# Mutating a nanobody against a Providencia nucleotidyltransferase domain

An aspartate on a β-strand marks this site, lying within reach of the starting nanobody's CDR3 loop. It belongs to the target, a polymerase beta nucleotidyltransferase domain-containing protein from Providencia, possibly shown here as a single domain. All structures and changes in binding are computed, and none has been checked by measurement.

Target sequence: MAIDRQGRITTLAPVEYQAQFKQVIDDAIAHLKLSLNNRLHSIYVYGSVAKGQAVQYRSDLDLCLILTQKLNETEQRQLNEAHSYLEKTHDIVSKIDFDIGILADVIDECNQFSWGYWLKHHCRCVFGDDLSLRFAPFLPSKDIAIAVNGDFVDVLTQYIDELKNTADANKRRLIQRAAARKLLRSTNILHDNNDTSWPESLNEYAERVMALFPECKEQIHYFLQESYQPQDNTNIFISKLEHFILWLNKHYLQQQ

Starting nanobody: EVQLLESGGGEVQPGGSLRLSCAASGFTFGSSYMSWYRQAPGKQREWVSYISTSGRTEYAESVKGRFTISRDNAKNTLYLQMSSLRAEDTAVYYCAKEPSGPGFKALGGAEDVWGQGTLVTVKP

Predicted structure:
């Protein structure tokens, strides 16, 4: 469970980084400092590498970059070149993702339940001043669920559009997996503020929504399977996803 | 489907003013960061301005003090008020929906969505 002894959402344990992934992190820090210079405020790792659970040649390196301001054209080109270099140099990771925030936005109080929650509970600082220290651990709440997953209609519809425009079967499987994972996490949008629990794993999200809404069990089992081992039947996946988006949004709006 | 439709471009003399509009549909406009970009002939697209969900604004140095971004969430419309226009402001101007919040890009989601653009020509 993702809850500490005081009922707050847990922070990532300070486990040692796996040695091969530590080398990638250190190289990424060095290149990003050179490429971005004074635009770079801080760097964080999240995902499986941050948890010490990465798998060589399969896991992504997920980095959150906080910048002092929006990049101009030249700075963006330099970032893209650093990204390409790092991916070509480090085949141990399947890709390197940059999740970029602007310092003024990240520290904005209106973003505490999105950026504040994210940095506090999903990220480990590896360079710069750690912005997560500005926040106490959060309590489970609907405000966080909305801030994190309130975008689910927009995001899942974009995945559907990507699937319709992707010819490569391997890429379609990756998109289906990502969409299924986003959908399962997005069921948290139905969080009741009196609920002191907070799902962490995809199974926990699935079990909670099925307990609250037994009528969705078949659909949730389908998406749980697609989240682990996507099928190559994209049209069926799209149809089921469109239907469940409508179901989830209907229940979300009824609670407002 | 996300749709962004820019309007308000045209020809102006140096020092003139224009107001661009961007009608947005197919997403939750009030919950998205919105931006203006521009692309001059023979150049790469460059960022001009953005406005956050709380109304906080940022500007590229080249337009600061001359351009004002604003939004009307009730009408799902983004604006760019341009004044003191110069020849180097000649470009196609694009409205964009920014990726919002942490973790969005890491899941392989869609990048920025762009409109078709509106041409602003400042005569030499």
């Amino acid at each position: 469970m993702a809850i500490d002894r005081q009922g707050r959402i847990t922070t990532l344990a300070p486990v040692e980084y796996q040695a091969q992934f530590k080398q990638v992190i250190d190289d990424a820090i060095a290149h990003l400092k050179l490429s971005l210079n004074n635009r770079l405020h801080s760097i964080y790792v999240y995902g499986s590498v941050a948890k010490g659970q990465a798998v060589q040649y399969r896991s992504d390196l997920d980095l959150c970059l906080i910048l002092t301001q929006k990049l101009n054209e030249t700075e963006q080109r330099q970032l893209n070149e650093a990204h390409s270099y790092l991916e070509k140099t480090h085949d141990i990771v399947s890709k390197i993702d940059f999740d970029i925030g602007i310092l003024a936005d990240v520290i904005d109080e209106c973003n505490q339940f999105s950026w504040g929650y994210w940095l506090k509970h999903h990220c480990r600082c590896v360079f710069g001043d750690d912005l997560s220290l500005r926040f106490a651990p959060f309590l489970p709440s609907k405000d966080i669920a909305i801030a994190v997953n309130g975008d689910f209609v927009d995001v899942l519809t974009q995945y559907i559009d990507e699937l319709k425009n992707t010819a490569d079967a391997n890429k379609r499987r990756l998109i289906q997996r990502a969409a299924a994972r986003k959908l399962l996490r997005s069921t948290n949008i139905l969080h009741d503020n009196n609920d002191t629990s907070w799902p962490e794993s995809l199974n926990e999200y699935a079990e909670r929504v099925m307990a609250l809404f037994p009528e969705c069990k078949e659909q949730i089992h389908y998406f749980l399977q697609e989240s682990y081992q996507p099928q190559d039947n994209t049209n069926i996946f799209i149809s089921k996803l469109e239907h469940f988006i409508l179901w989830l949004n209907k229940h979300y709006l009824q609670q407002q | 489907e996300v749709q962004l439709l820019e309007s308000g471009g045209g020809e102006v003399q140096p020092g003139g003013s224009l107001r661009l509009s961007c009608a947005a549909s197919g997403f939750t406009f009030g919950s998205s960061y919105m931006s203006w970009y521009r692309q001059a002939p023979g150049k790469q697209r460059e960022w001009v301005s953005y406005i956050s969900t709380s109304g906080r604004t940022e500007y590229a140095e080249s337009v600061k003090g001359r351009f004002t971004i604003s939004r009307d969430n009730a009408k799902n419309t983004l604006y760019l008020q341009m004044s003191s226009l110069r020849a180097e402001d000649t470009a196609v101007y694009y409205c964009a929906k920014e990726p919002s919040g942490p973790g969005f890009k890491a899941l392989g989601g869609a990048e920025d969505v762009w409109g078709q653009g509106t041409l602003v020509t400042v005569k030499p």

Numbering runs sequentially along each chain, not by an antibody scheme. Residues belong to the binder unless marked as the target's.

At the start, the G103 backbone hydrogen-bonds to that aspartate, target D99, while P102 rests against target S114, W115 and W118. In CDR2, Y50, S54 and R56 engage an acidic patch formed by target D105 and D108.

## Variant 1: T to K at position 28, A to M at position 106

The calculation disfavors this pair. M106 adds CDR3 packing against target Y159 and A178, but position 28 in CDR1 loses its backbone hydrogen bond to target D154, and R56 stops packing against target D105. The losses may outweigh the gain.

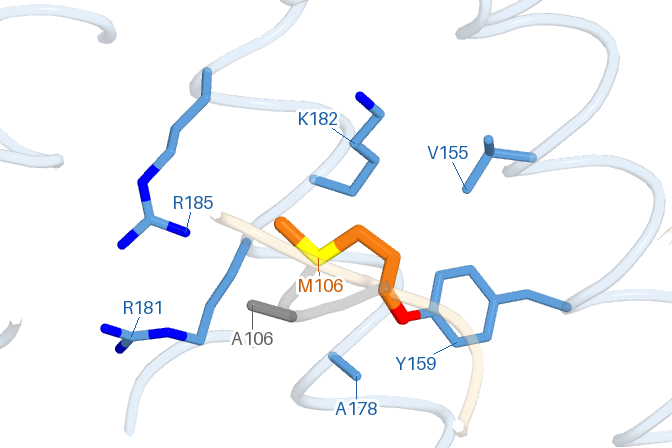
A to M at position 106 near target Y159 and A178, the old binder overlaid on the new pose (old side chain gray, new orange, target blue). These views use one predicted model apiece and draw its polar contacts as dashes; some don't hold up in repeat predictions, and the text doesn't count them.

## Variant 2: Y to N at position 50, G to S at position 101

This variant comes out far behind in the prediction, with no reliable pose. In the parent, Y50 lies against target K70 and D105 and hydrogen-bonds to the latter. Asparagine is probably too short to do both, though serine might also crowd the loop near target D99 and W115.

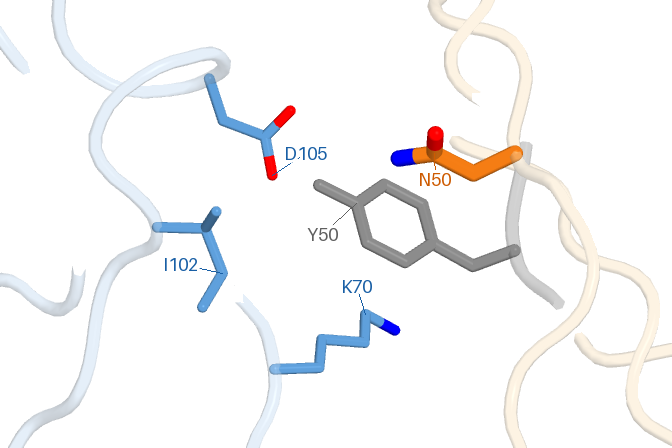
Y to N at position 50, with target K70, I102 and D105.

## Variant 3: R to S at position 56, G to P at position 103

Binding is far less likely by the model, which cannot place the nanobody confidently. Serine cannot replace R56's salt bridges to target D105 and D108, and proline lacks the backbone NH that G103 presumably offers target D99. Either mutation could be responsible.

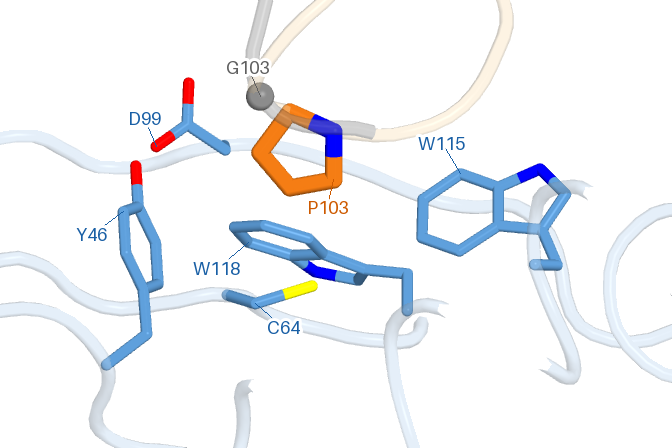
G to P at position 103, with target D99, W115 and W118.

## Variant 4: G to S at position 103, L to F at position 107

The prediction is about level, and the parent stays. S103 keeps the backbone bond to target D99 and adds one from its hydroxyl. F107 keeps its backbone bond to target Y159 and adds packing there. The pose shifts, trading contacts elsewhere: Y33 gains a hydrogen bond to target D105, for example, while T28 loses its bond to target D154.

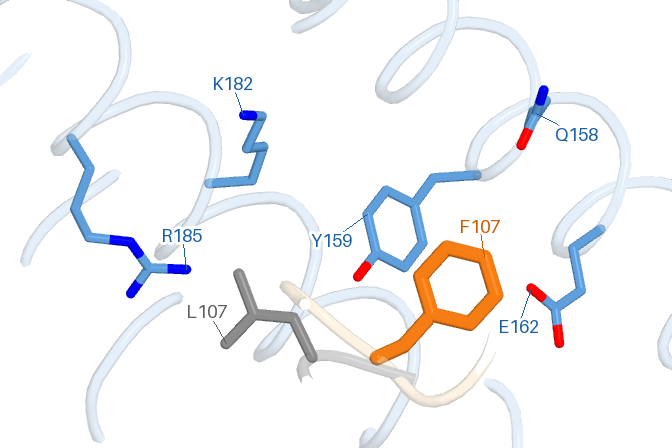
L to F at position 107, with target Q158, Y159 and K182.

## Variant 5: S to F at position 100, A to S at position 106

Favored by the calculation, this variant becomes the parent. Neither old CDR3 residue holds a steady contact. Now F100 packs against target K70, I100 and I102, and S106 hydrogen-bonds to target D99. The ring plausibly suits the greasy surface of two isoleucines and a lysine's hydrocarbon stem.

G101 also gains a main-chain hydrogen bond with the backbone of target I100, although a few other contacts lapse, including Y33's bond to target N111. Neither mutation can be credited alone.

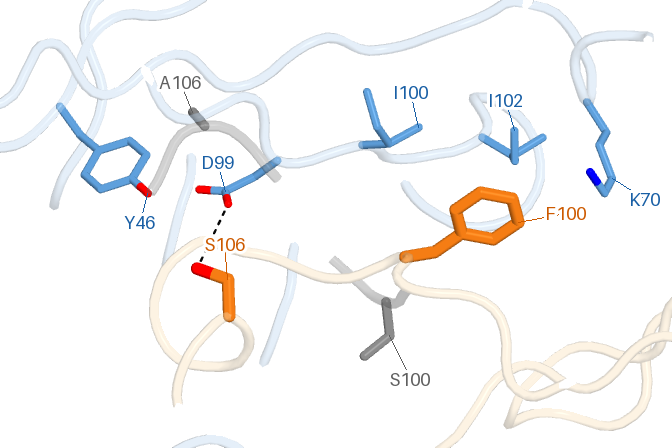
S to F at position 100 and A to S at position 106 near target K70, D99, I100 and I102, the old binder overlaid on the new pose.

## Variant 6: G to E at position 103, S to A at position 106

The model finds this variant far less likely to bind and gives no dependable pose. Alanine removes the hydroxyl that bonds to target D99. Where G103 only grazes target Y46, D99 and W118, glutamate likely brings unwelcome bulk and charge repulsion.

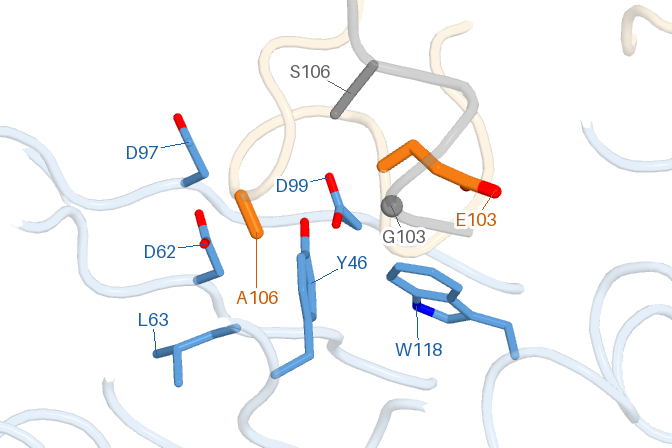
G to E at position 103 and S to A at position 106, overlaid on the parent's pose near target Y46, D97, D99 and W118.

## Variant 7: Y to W at position 50, P to S at position 102

These mutations are strongly disfavored in the calculation, leaving the pose uncertain. Tryptophan lacks the hydroxyl with which Y50 bonds to target D105. Serine gives up a proline ring that sits against target W115 and W118 and probably stiffens the loop.

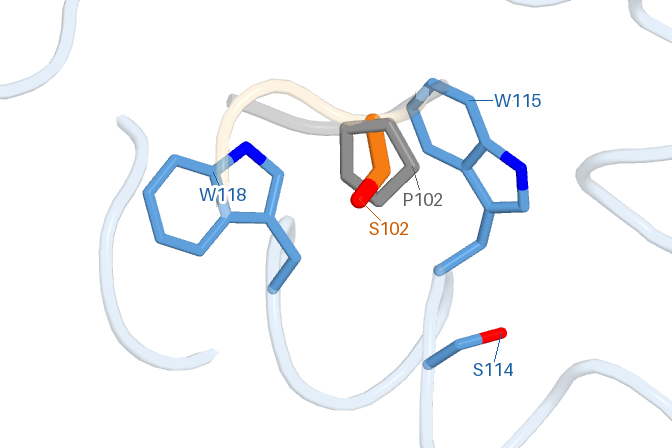
P to S at position 102, with target S114, W115 and W118.

## Variant 8: S to N at position 31, A to S at position 110

The pair comes out ahead in the prediction and is carried forward. Neither position, one in CDR1 and one in CDR3, steadily touches the target before or after, so direct contacts do not explain the gain. Elsewhere, E58 newly engages target Q69 and the backbone of target K70, while E98 adds packing against that lysine.

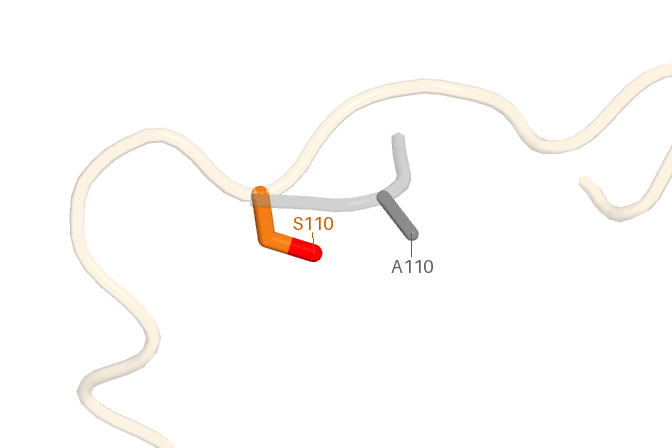
A to S at position 110, with no target residue close enough to draw.

## Variant 9: F to V at position 104, S to E at position 106

By the model, this variant is more likely to bind, and it takes over as parent. Previously, F104 lies against target S114, W118 and V148, and the S106 backbone bonds to target Y159. Now V104 rests on target D99 and bonds to it through the backbone, while E106 lies against target W118 and makes a backbone bond to target R185.

L107 picks up target W118 and V148, plus a backbone bond to target K182, although E1 loses its bond to target D161. The benefit seems to come from a rearranged CDR3, with no salt bridge from the new glutamate.

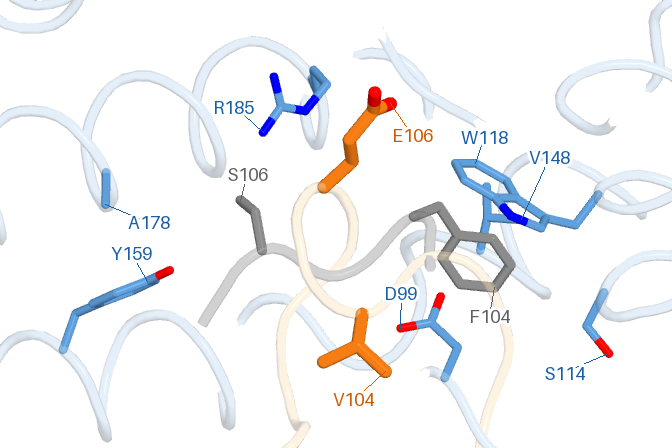
F to V at position 104 and S to E at position 106, with target D99, W118, V148 and R185.

## Variant 10: S to A at position 35, R to N at position 56

The prediction puts this variant far behind, without a credible pose. S35 only brushes target K70, whereas R56 packs against target A104 and forms a salt bridge with target D105. Losing arginine's reach and charge seems the likelier cause.

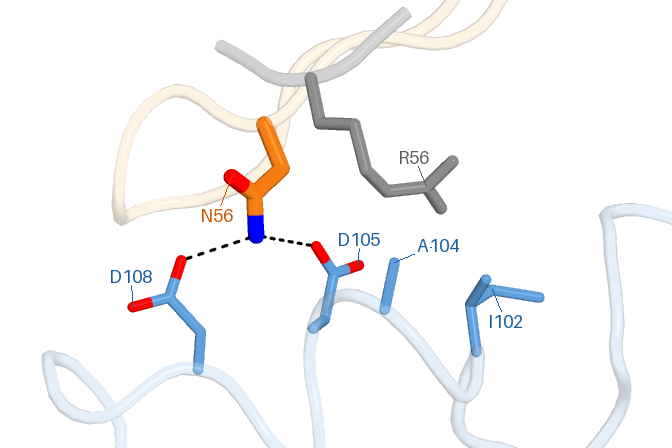
R to N at position 56, with target A104, D105 and D108.

## Variant 11: F to Q at position 27, S to Y at position 35

The calculation heavily disfavors this CDR1 pair and settles on no pose. F27 scarcely meets target D154 and Q158, and S35 scarcely meets target K70, so lost contacts explain little. F27 may support the loop's fold, or tyrosine may not fit at position 35.

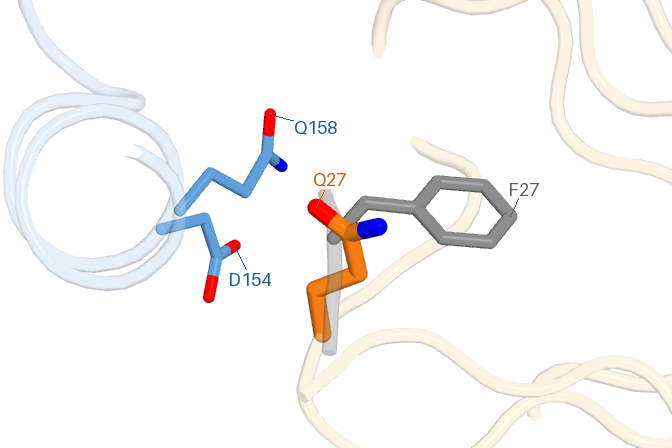
F to Q at position 27, overlaid on the parent's pose near target D154 and Q158.

## Variant 12: S to N at position 54, P to S at position 102

Modelled binding becomes far less likely, and the placement is unreliable. Asparagine may disturb S54's hydrogen bond to target D108. Serine again replaces the proline seated on target W115 and W118, which suggests that this ring matters, though it is never mutated alone.

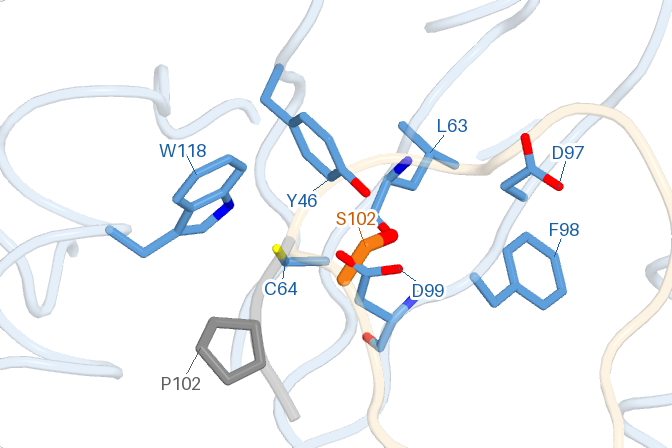
P to S at position 102, overlaid on the parent's pose near target Y46, D99 and W118.

## Variant 13: E to N at position 58, V to L at position 104

This pair trails the parent by a wide margin in the prediction, with no trustworthy pose. The shorter asparagine may not reach target Q69 and the target K70 backbone as E58 does. Leucine, longer than valine and differently branched, may fit poorly against target D99.

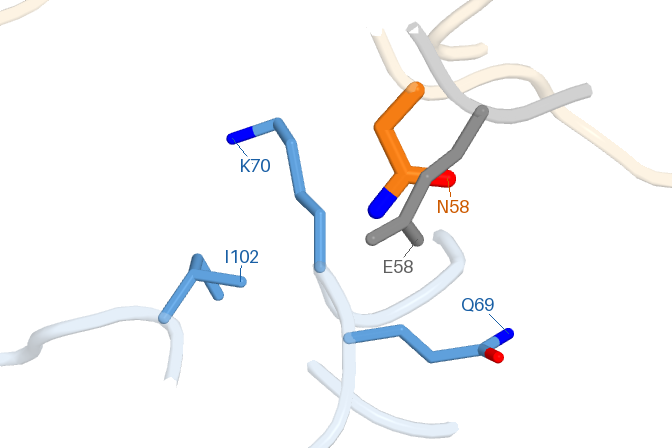
E to N at position 58, with target Q69, K70 and I102.

## Variant 14: V to N at position 104, G to L at position 108

The variant is strongly disfavored by the calculation. N104 only skims target D99 and D151, losing valine's packing and backbone bond. L108 finds no steady partner where glycine grazes target V155. Y33 and S52 also lose contacts with target D105, and E106 with target R185, suggesting a disturbance that spreads beyond the mutated positions.

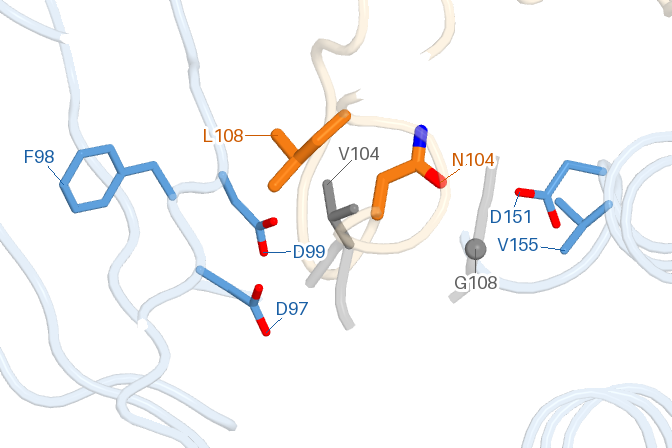
V to N at position 104 and G to L at position 108, with target D99, D151 and V155.

## Variant 15: T to P at position 53, G to P at position 103

With two prolines, binding is far less likely by the model, and no convincing pose emerges. T53 has little contact with target C110 and N111, but proline could distort CDR2. At position 103, it again removes the backbone NH available to target D99.

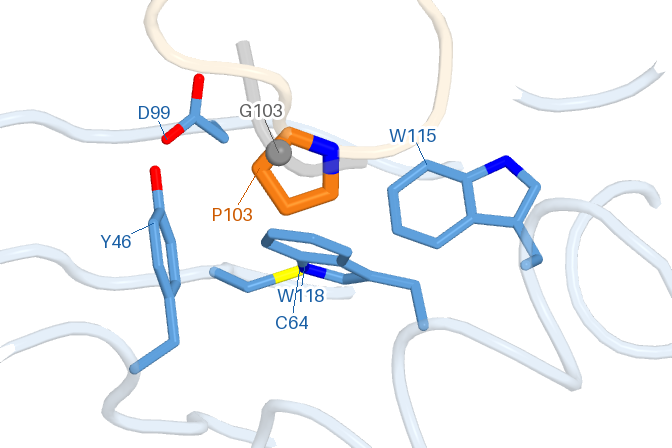
G to P at position 103, with target Y46, D99 and W118.

## Variant 16: G to V at position 103, E to A at position 106

The variant falls far behind in the prediction, its pose unresolved. A β-branched valine may prevent the backbone shape that lets G103 bond to target D99, and alanine offers target W118 less surface than glutamate does.

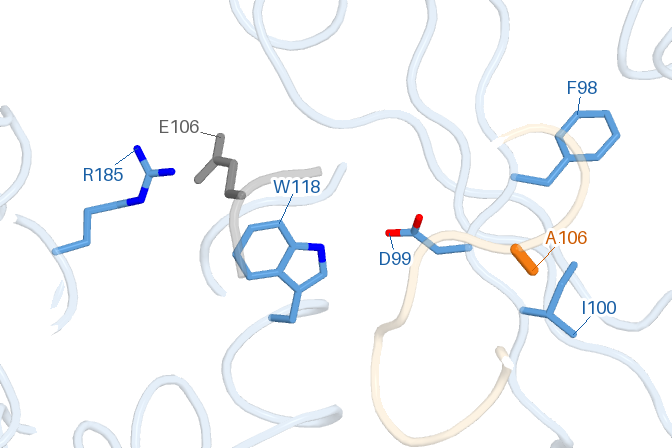
E to A at position 106, overlaid on the parent's pose near target D99, W118 and R185.

## Variant 17: G to I at position 103, E to A at position 106

The calculation sharply disfavors this pair too, again without a firm pose. Isoleucine is also β-branched and may crowd the approach to target D99. Because alanine at position 106 accompanies both branched residues, their effects cannot be separated from reduced packing against target W118.

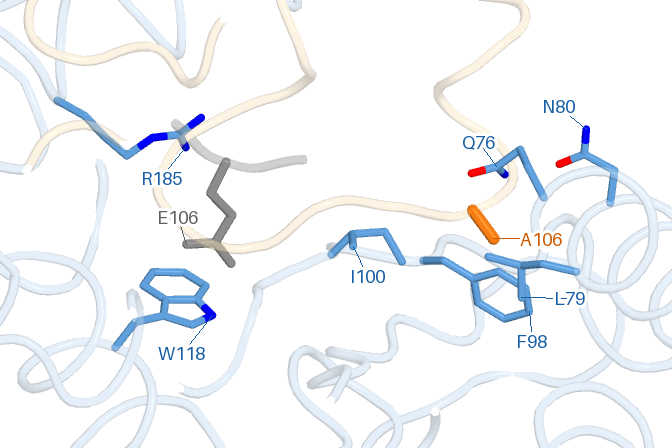
E to A at position 106, overlaid on the parent's pose near target F98, W118 and R185.

## The resulting design

Variant 9 is the best overall, far ahead of the start in the prediction and with a confidently modelled interface. It differs from the start in carrying N31, F100, V104, E106 and S110.

Final sequence: EVQLLESGGGEVQPGGSLRLSCAASGFTFGNSYMSWYRQAPGKQREWVSYISTSGRTEYAESVKGRFTISRDNAKNTLYLQMSSLRAEDTAVYYCAKEPFGPGVKELGGSEDVWGQGTLVTVKP

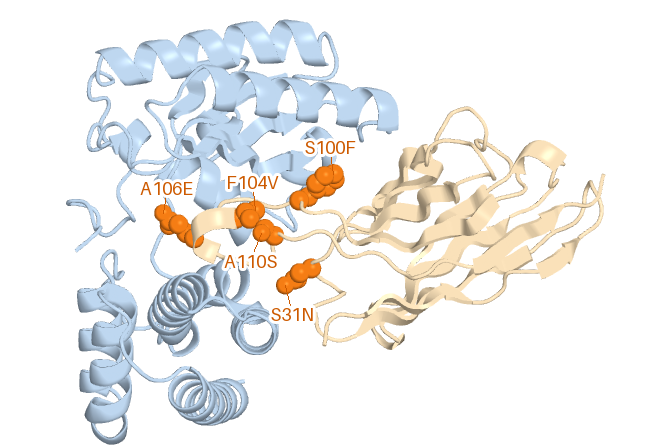
The final complex, with the target pale blue, the binder pale orange and side chains that differ from the start as orange spheres.

## What this target wants

Since mutations come in pairs, single-position preferences are inferences. The predictions favor a CDR3 whose backbone at positions 101, 103 and 104 bonds to target D99 and I100. Around it, they favor an aromatic ring at 100 against target K70, I100 and I102, proline at 102 against the target's tryptophans, and glycine or possibly serine at 103. A compact valine at 104 goes with side chains at 106 and 107 long enough to cover target W118.

In CDR2, they favor hydroxyls at 50, 52 and 54 and arginine at 56 facing target D105 and D108. Glutamates at 58 in CDR2 and 98 in CDR3 hold target K70.

They disfavor variants with proline, glutamate or β-branched residues at 103, serine at 102, leucine or asparagine at 104, or replacements for Y50 and R56. A residue with little side-chain contact is not necessarily free to change, since it may set the shape of a loop.